# Reading a nanobody interface on a DUF2087 domain, one mutant at a time

The residue that gave this site its character was a glutamate near the end of a target helix. It met two positively charged side chains from the binder, while a greasy patch nearby took up an aromatic ring. The target was a DUF2087 domain-containing protein from Fundicoccus ignavus, and the binder was a nanobody. No binding was measured for any of this: the structures and the effects of the mutations alike came out of a structure prediction model.

Target sequence: MKRIERYFKEGKLTVFPRKEKNKLDVLQYFVQLIESKGEGPFTEKEINAIISDVYGDYSTIRRALVDYGYLLRDDYGAAYRLNDAMAKTEE

Starting nanobody: EVQLVESGGGLVQAGESLRLSCAASGSIEEFDGLGWYRQPPGKQREGVAAILSFGITNYAESVKGRFAISKANAKNTVYLQMNSLRPEDTAVYYCKVRVGLRSYWGQGTQVTVSS

Modelled complex:
């Protein structure tokens, strides 16, 4: 069971967890948030704005989303898109 | 695979209300995100309203105060109450759900608002 609500207060993330399990659960929330805005692609500014509504250090969250493969970047700063193939796909 | 069926669209006059329904084939309590999107004529599909984790709701700025998203878990249905409709709200409205990192879309329901 994910217990990430402890990291949130009034819809804002108060701390980005250091343990990977908790970090990934928090990142999944940001995936939901980004998806709620539209299909993309998003500019870096758009991604930053979406994240900054929840957590001030948006660059840390954005980098983590990219590093863990939740967010794909086509060019440096040009376009971001959610990775809709994150599930185990072997085909 | 999740199947979604939207209903409740139609032709209405500006200022009127409509309620959209989205019936899901699975338990919506198991979904990680629930939302409504729309595609206006000649434009890209955009987010309208969503229910996120912890029951947090999110709305496009253009619909805040006029639209309300809700759900009935026992009916596996997501709703969009649309009040004070404007011609700019004319679009095909889509229900979307997220299960993990996968999203599933309904076929869409047309909403047309005449002046």
């Amino acid at each position: 069971m994910k217990r990430i609500e402890r990291y949130f207060k009034e819809g804002k993330l108060t701390v980005f967890p250091r343990k990977e399990k908790n970090k990934l659960d928090v990142l999944q929330y940001f995936v939901q948030l980004i998806e709620s805005k539209g299909e993309g692609p998003f500019t870096e500014k758009e991604i930053n704005a979406i994240i900054s509504d929840v957590y001030g250090d948006y660059s840390t969250i954005r980098r983590a989303l990219v590093d863990y493969g939740y967010l794909l970047r086509d060019d440096y700063g040009a376009a971001y898109r959610l990775n809709d193939a994150m599930a185990k796909t072997e085909e | 695979e999740v199947q979604l069926v939207e209903s409740g669209g139609g032709l209405v006059q500006a200022g009127e209300s409509l309620r959209l329904s989205c019936a899901a084939s699975g338990s919506i309590e198991e979904f990680d995100g629930l939302g409504w999107y729309r595609q206006p004529p000649g434009k890209q599909r955009e987010g309208v309203a969503a229910i996120l984790s912890f029951g947090i709701t999110n709305y496009a700025e253009s619909v805040k105060g006029r639209f309300a998203i809700s759900k009935a878990n026992a009916k596996n249905t997501v709703y969009l109450q649309m009040n004070s409709l404007r011609p700019e709200d004319t679009a095909v409205y889509y229900c979307k759900v997220r299960v993990g990192l996968r999203s599933y879309w309904g076929q869409g329901t047309q909403v047309t608002v005449s002046s």

Residues are numbered straight along each chain.

## The starting interface

The glutamate was the target's Glu35. Binder Lys96 and Arg98, both in CDR3, formed salt bridges with it, and Ser103 hydrogen-bonded to it. In CDR2, binder Phe54 sat against target Ile4, Glu5, Phe8 and Tyr29. Next to it, Ser53 hydrogen-bonded to target Gln32, and Asn58 to target Ser36. Binder Leu101, further along CDR3, rested on target Tyr70.

## The CDR2 tip and CDR3

The first mutant had four mutations: methionine in place of Phe54, Lys96 and Gly100, and tryptophan in place of Leu101. With these in place, the target was predicted to be engaged worse than by the parent sequence, which was kept. The model could not settle on a reliable pose, so no new contacts can be read. Methionine at 96 did remove a positive charge that had faced target Glu35, which may have contributed, but four changes came together and none can be singled out.

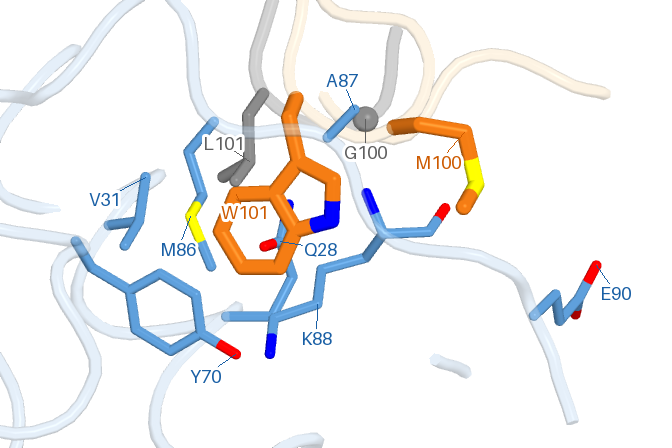
Close-up of tryptophan in place of Leu101 and methionine in place of Gly100, near target Gln28, Tyr70 and Ala87 (old side chains gray, new ones orange, target residues blue). The close-ups each come from a single predicted structure, whose polar contacts are dashed; only those that persist from model to model count as bonds in the text.

## CDR1 and CDR2 along the helix

The next mutant combined alanine in place of Glu29, asparagine in place of Asp32, phenylalanine in place of Ile56 and threonine in place of Asn58. Once these were introduced, the binder was predicted to become neither tighter nor weaker, and the parent sequence stayed. Residue 29 had no steady contact before or after. Residue 32 kept its hydrogen bond to target Gln32, which came from the backbone and so probably depended little on the side chain. Residue 56 moved from target Tyr29 to Gly11, and Thr58 held target Ser36 and Lys37 only loosely.

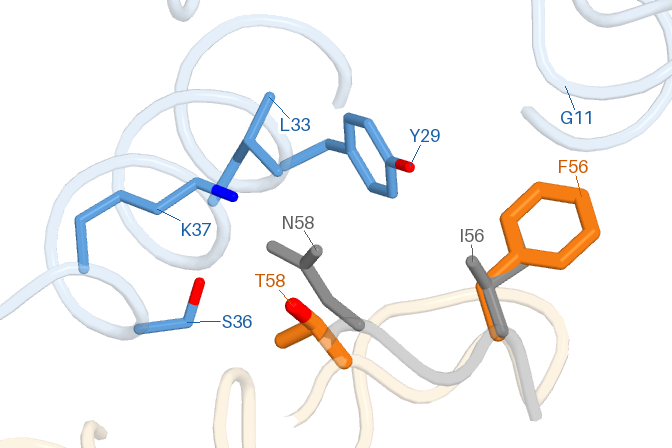
Close-up of threonine in place of Asn58 and phenylalanine in place of Ile56, near target Gly11, Tyr29, Ser36 and Lys37.

Aspartate in place of Ser53, in CDR2, was then tried alone. In simulations of the complex, this mutant was predicted to bind about as favorably as the parent sequence, which was retained. Asp53 kept everything Ser53 had: contact with target Tyr29 and hydrogen bonds to target Gln32 from both backbone and side chain. Both side chains are small and polar, which fits the unchanged prediction.

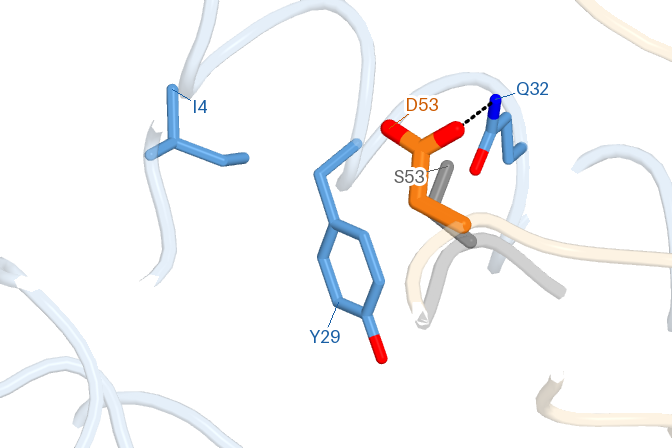
Close-up of aspartate in place of Ser53, near target Ile4, Tyr29 and Gln32.

## The CDR3 loop

Tyrosine in place of Leu101 was another single mutation. It was predicted to make the binder neither tighter nor looser than the parent sequence, which was carried on. Leu101 had touched target Tyr70; Tyr101 touched Gly69 and Tyr70 and added a hydrogen bond to the backbone of target Tyr68. The extra contacts brought no predicted gain, and the contacts themselves don't say why.

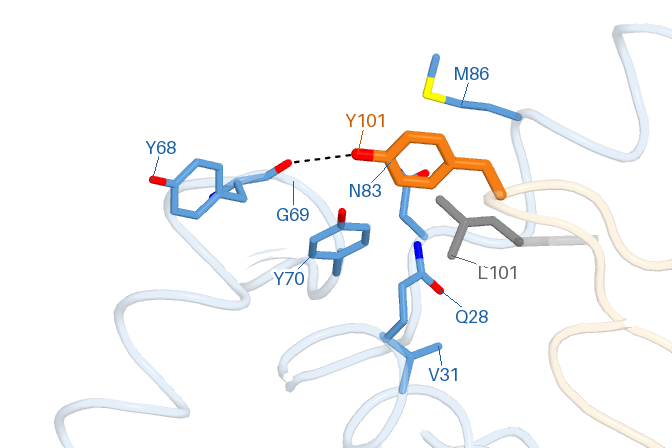
Close-up of tyrosine in place of Leu101, near target Tyr68, Gly69 and Tyr70.

The following mutant carried aspartate in place of Asn58, tyrosine in place of Arg98, histidine in place of Leu101 and tyrosine in place of Arg102. In this binder, the set was predicted to reduce binding, and the parent sequence stayed. No dependable pose emerged. Arg98 had formed a salt bridge with target Glu35, and a neutral tyrosine cannot replace that charge pairing. This is a plausible part of the loss, though the other three changes may have shared in it.

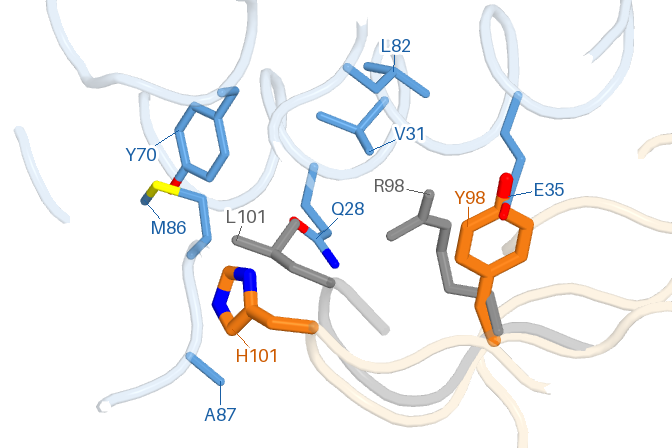
Close-up of histidine in place of Leu101 and tyrosine in place of Arg98, near target Glu35, Tyr70 and Ala87, with the mutant laid onto the earlier design's pose.

Next came threonine in place of Asn58, arginine in place of Leu101, threonine in place of Arg102 and alanine in place of Ser103. Assessed for binding to the target, this mutant was predicted to bind about as strongly as the parent sequence, which remained. Thr58 hydrogen-bonded to target Lys37 instead of Ser36. Arg101 made only slight contact with target Ala85, while residues 102 and 103 lost their steady contacts. With Lys96 and Arg98 still present, the charge pairing with target Glu35 may have carried most of this side.

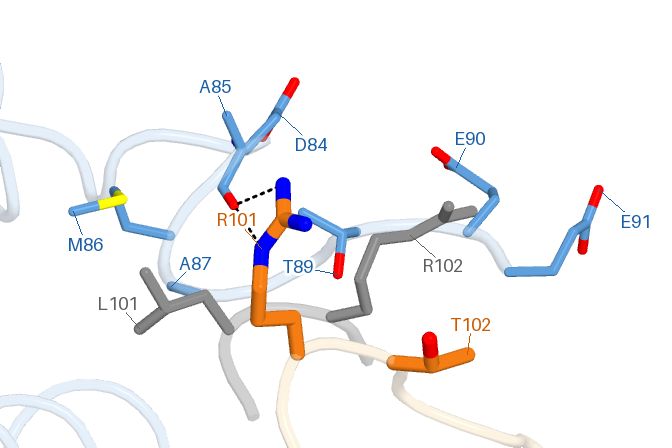
Close-up of arginine in place of Leu101 and threonine in place of Arg102, near target Ala85, Met86 and Ala87.

## The greasy patch and the CDR3 end

Leucine in place of Phe54 went in alone at the CDR2 tip. With it in place, the target was predicted to be engaged better than by the parent sequence, so it was carried forward. Leu54 touched the same four target residues as Phe54: Ile4, Glu5, Phe8 and Tyr29. Elsewhere, Leu101 gained target Gln28 and Ser53 lost Tyr29. A smaller greasy side chain evidently sufficed here, but the contacts don't show why it was preferred.

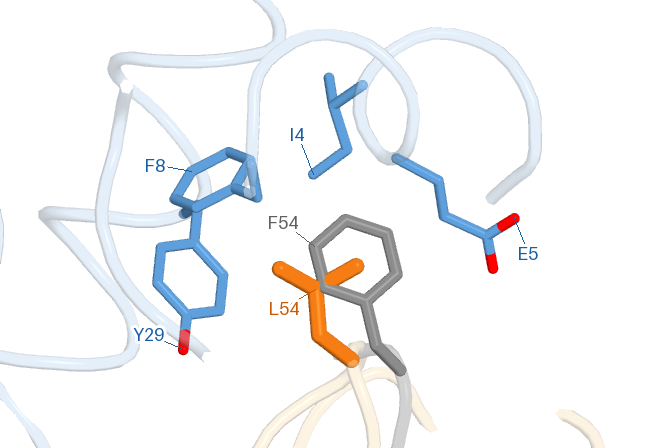
Close-up of leucine in place of Phe54, near target Ile4, Glu5, Phe8 and Tyr29.

Tryptophan in place of Arg102, late in CDR3, was tested on that new parent. Once it was introduced, the binder was predicted to become neither tighter nor weaker, and the parent sequence stayed. Arg102 had made only light contact with target Ala87 and Lys88; Trp102 was just as light on Met86 and Ala87. A side chain so loosely engaged probably had little to lose.

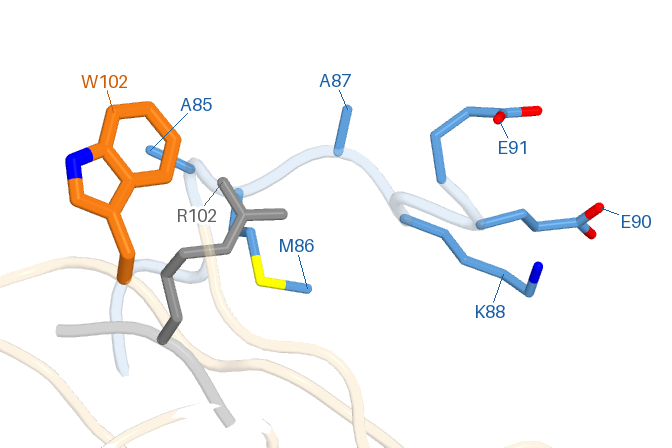
Close-up of tryptophan in place of Arg102, near target Met86, Ala87 and Lys88.

## Around the target glutamate

The next mutant held asparagine in place of Asp32, aspartate in place of Gly55, threonine in place of Asn58 and glutamate in place of Ser103. In simulations of the complex, it was predicted to bind less favorably than the parent sequence, which was kept. Ser103 had hydrogen-bonded to target Glu35; Glu103 put a like charge close to it, and repulsion is a reasonable suspect. The whole pose shifted, though, with Leu54 losing target Tyr29, so the other changes cannot be cleared.

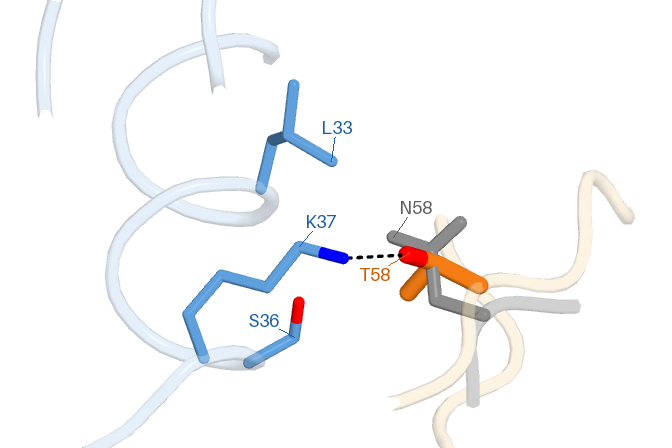
Close-up of threonine in place of Asn58, near target Leu33, Ser36 and Lys37.

Threonine in place of Ser53 was then paired with histidine in place of Arg98. Together they were predicted to make the binder much looser than the parent sequence, which stayed. No trustworthy pose was found. Ser53 had hydrogen-bonded to target Gln32, and Arg98 had paired with target Glu35. Histidine is a weaker, less reliable positive charge than arginine, which may explain part of the drop, but the two mutations were not separated.

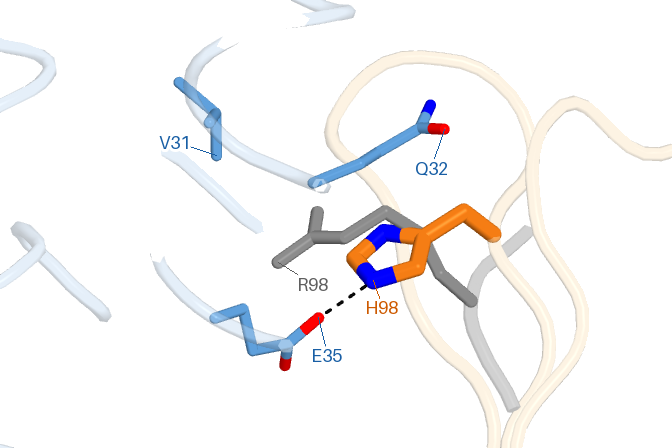
Close-up of histidine in place of Arg98, near target Val31, Gln32 and Glu35.

Leucine in place of Gly33, in CDR1, came with threonine in place of Asn58. In this binder, the pair was predicted to boost binding by a large margin, and it became the new parent. Gly33 had made no steady contact, whereas Leu33 covered target Glu35 and Ser36. Thr58 kept the hydrogen bond to target Ser36. The added greasy surface probably mattered, since threonine at 58 had brought no gain in earlier combinations, but leucine was not tested alone.

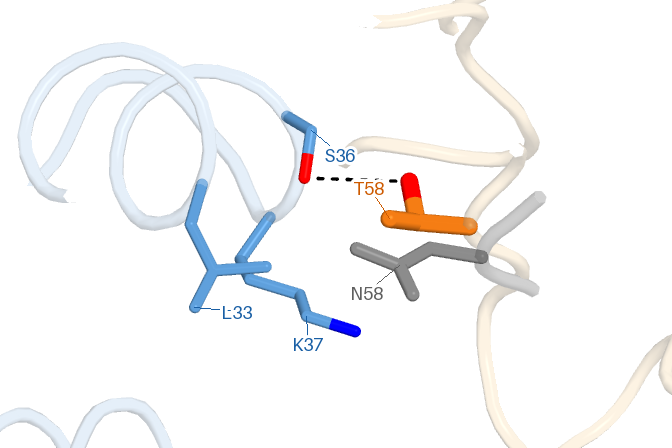
Close-up of threonine in place of Asn58, near target Leu33, Ser36 and Lys37.

The next set was arginine in place of Thr58, aspartate in place of Lys96, glutamine in place of Arg98 and asparagine in place of Ser103. Assessed for binding to the target, this mutant was predicted to bind far less strongly than the parent sequence, which was retained. The pose was not reliable. Both salt bridges to target Glu35 had depended on Lys96 and Arg98, so losing both positive charges is a likely contributor, though the changes at 58 and 103 came along with it.

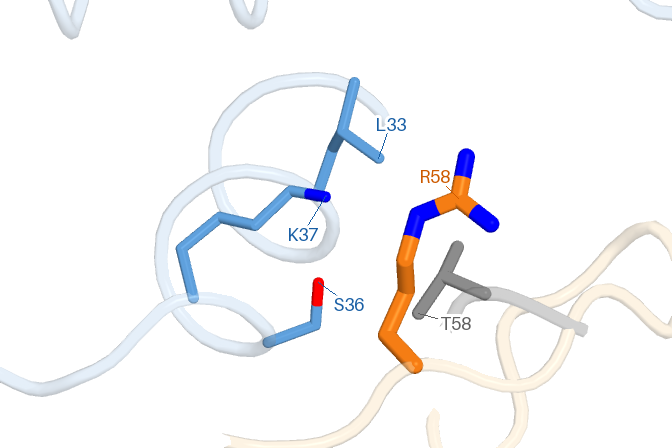
Close-up of arginine in place of Thr58, near target Leu33, Ser36 and Lys37.

Valine in place of Leu54, asparagine in place of Lys96, lysine in place of Arg98 and tryptophan in place of Gly100 followed. With these in place, the target was predicted to be engaged far worse than by the parent sequence, which stayed. Again the model offered no firm pose. Lys98 preserved a positive charge, but Asn96 did not, which may have weakened the pairing with target Glu35. How much each change contributed is unknown.

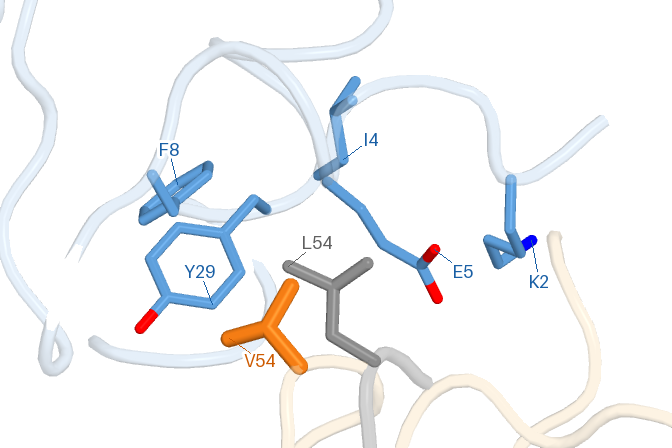
Close-up of valine in place of Leu54, near target Ile4, Glu5, Phe8 and Tyr29.

## CDR1 against the helix end

Tryptophan in place of Asp32 was combined with glycine in place of Leu33. Once they were introduced, the binder was predicted to become much weaker, and the parent sequence remained. Trp32 lost Asp32's contact with target Gln32, and Gly33 gave up Leu33's hold on target Glu35 and Ser36. The pose shifted too. Loss of the leucine's greasy surface fits the result, without isolating it from the tryptophan.

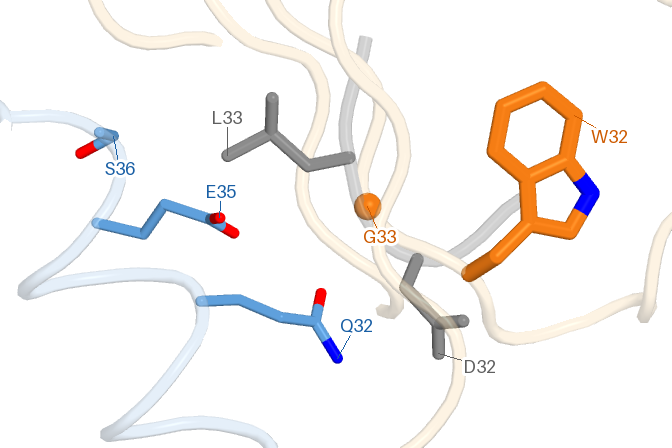
Close-up of glycine in place of Leu33 and tryptophan in place of Asp32, near target Gln32, Glu35 and Ser36.

Another mutant joined glutamate in place of Asp32, isoleucine in place of Ala50, aspartate in place of Ser53 and methionine in place of Arg98. In simulations of the complex, it was predicted to bind far less favorably than the parent sequence, which was kept. Glu32 and Ile50 held their old partners, target Gln32 and Ser36. Asp53 lost its hydrogen bonds to target Gln32 this time. Met98 still touched target Glu35 but could not form a salt bridge, a likely cost, though not one that can be separated from the rest.

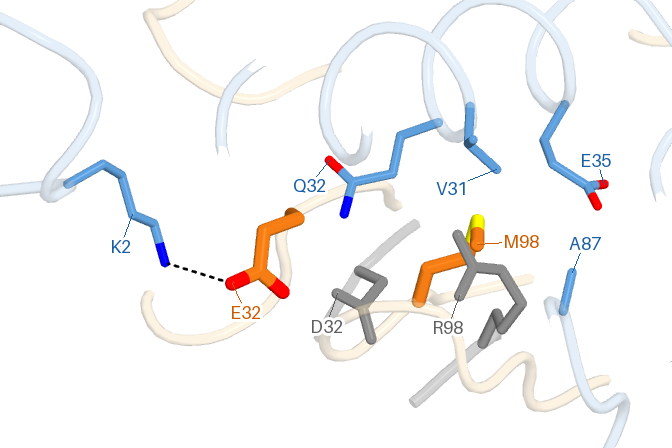
Close-up of methionine in place of Arg98 and glutamate in place of Asp32, near target Gln32 and Glu35.

Isoleucine in place of Leu33, leucine in place of Arg98, threonine in place of Gly100 and alanine in place of Ser103 came next. They were predicted to make the binder much looser than the parent sequence, which stayed. Ile33 still reached target Glu35, but moved from Ser36 to Gln32. Leu98 had no steady contact, and the salt bridge to target Glu35 went with the arginine's charge, a probable part of the loss.

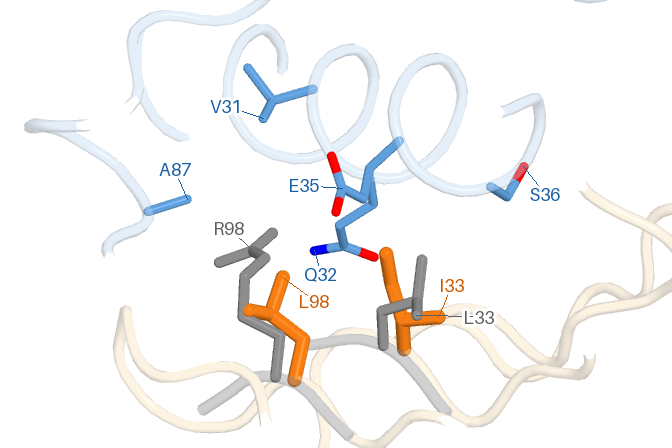
Close-up of isoleucine in place of Leu33 and leucine in place of Arg98, near target Gln32, Glu35 and Ser36.

## The outer loops and the CDR2 patch

Alanine in place of Glu29, aspartate in place of Gly55, arginine in place of Leu101 and serine in place of Arg102 were introduced together. In this binder, they were predicted to boost binding, and the mutant became the new parent. Residues 29, 55 and 102 had no steady contact before or after. Arg101 kept target Lys88 but left Met86 and Ala87, and binder Tyr37 gained target Ser36. These contacts don't account for the gain, least of all an arginine beside a lysine.

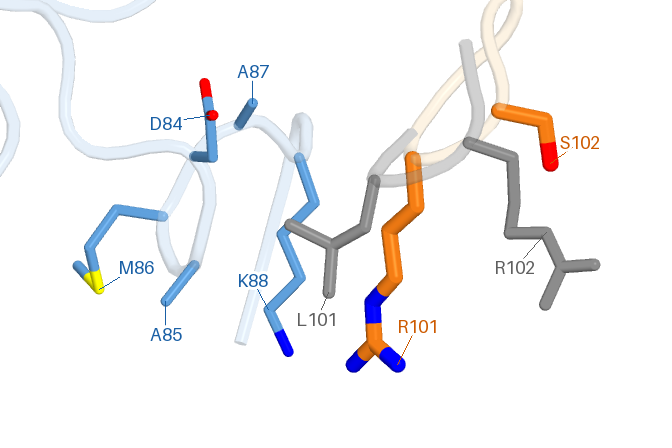
Close-up of arginine in place of Leu101 and serine in place of Arg102, near target Met86, Ala87 and Lys88.

Tyrosine in place of Leu54 was a single mutation. Assessed for binding to the target, this mutant was predicted to bind far less strongly than the parent sequence, which stayed. Leu54 had touched target Ile4, Glu5, Phe8 and Tyr29; Tyr54 kept only Ile4 and added Lys2. The bulkier side chain with its polar hydroxyl probably suited the greasy patch poorly.

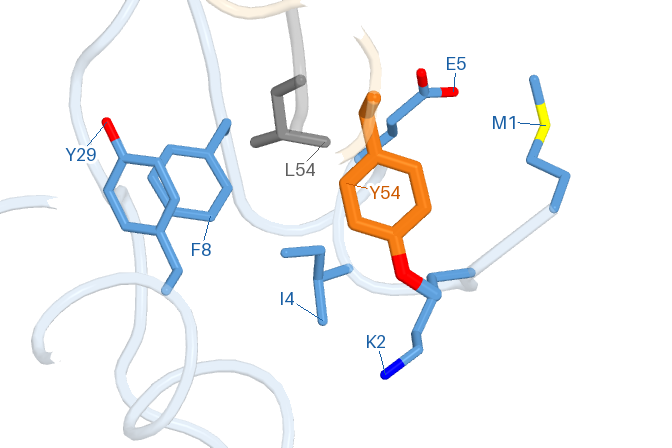
Close-up of tyrosine in place of Leu54, near target Lys2, Ile4, Phe8 and Tyr29.

The next mutant had glutamate in place of Ala29, phenylalanine in place of Leu54, aspartate in place of Thr58 and leucine in place of Arg101. With these in place, the target was predicted to be engaged far worse than by the parent sequence, which was kept. Phe54 recovered all four of Leu54's target contacts, and Asp58 even formed a salt bridge with target Lys37. Binder Arg98, however, lost its close packing against target Glu35. The contacts gained and lost don't explain so large a drop.

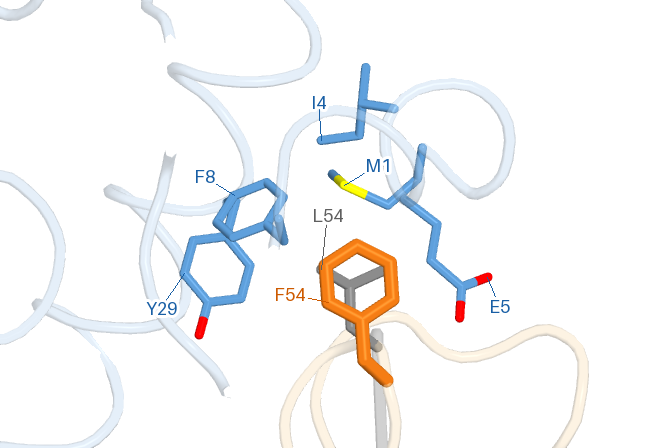
Close-up of phenylalanine in place of Leu54, near target Ile4, Glu5, Phe8 and Tyr29.

The best design overall was therefore the mutant with Ala29, Asp55, Arg101 and Ser102, built on the earlier Leu54, Leu33 and Thr58. It was predicted to bind far better than the starting nanobody.

Final nanobody: EVQLVESGGGLVQAGESLRLSCAASGSIAEFDLLGWYRQPPGKQREGVAAILSLDITTYAESVKGRFAISKANAKNTVYLQMNSLRPEDTAVYYCKVRVGRSSYWGQGTQVTVSS

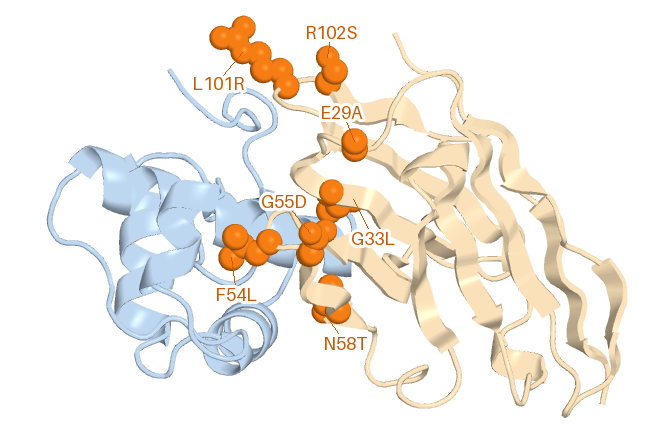
The whole final complex, with the target pale blue, the binder pale orange, and the side chains that differ from the start shown as orange spheres.

## What this target wants from a binder

The predictions favor positive charge opposite target Glu35. Lys96 and Arg98 supplied it, and every mutant that changed either one was predicted to fare worse, including one with lysine at 98. All of those carried other mutations as well, so keeping both residues is a sound default, not a proven rule. A negative charge at 103 is best avoided, though that too was seen only in company.

At position 54, the predictions favor leucine for the patch formed by target Ile4, Glu5, Phe8 and Tyr29. It beat phenylalanine in a direct swap, and tyrosine was far worse in another. Methionine and valine appeared only in losing combinations. At position 33, leucine over target Glu35 and Ser36 looked valuable; glycine and isoleucine did poorly in its place, but always alongside other changes.

Position 58 suited a small, uncharged polar residue near target Ser36 and Lys37. Threonine was in the best designs, while aspartate and arginine appeared only in weaker ones. Position 53 is best left as serine: aspartate was neutral alone, and neither it nor threonine appeared in an improved design.

Positions 101 and 102 were more forgiving. Tyrosine at 101 and tryptophan at 102 changed little on their own, so the predictions favor spending effort first on the glutamate, the greasy patch and the CDR1 leucine.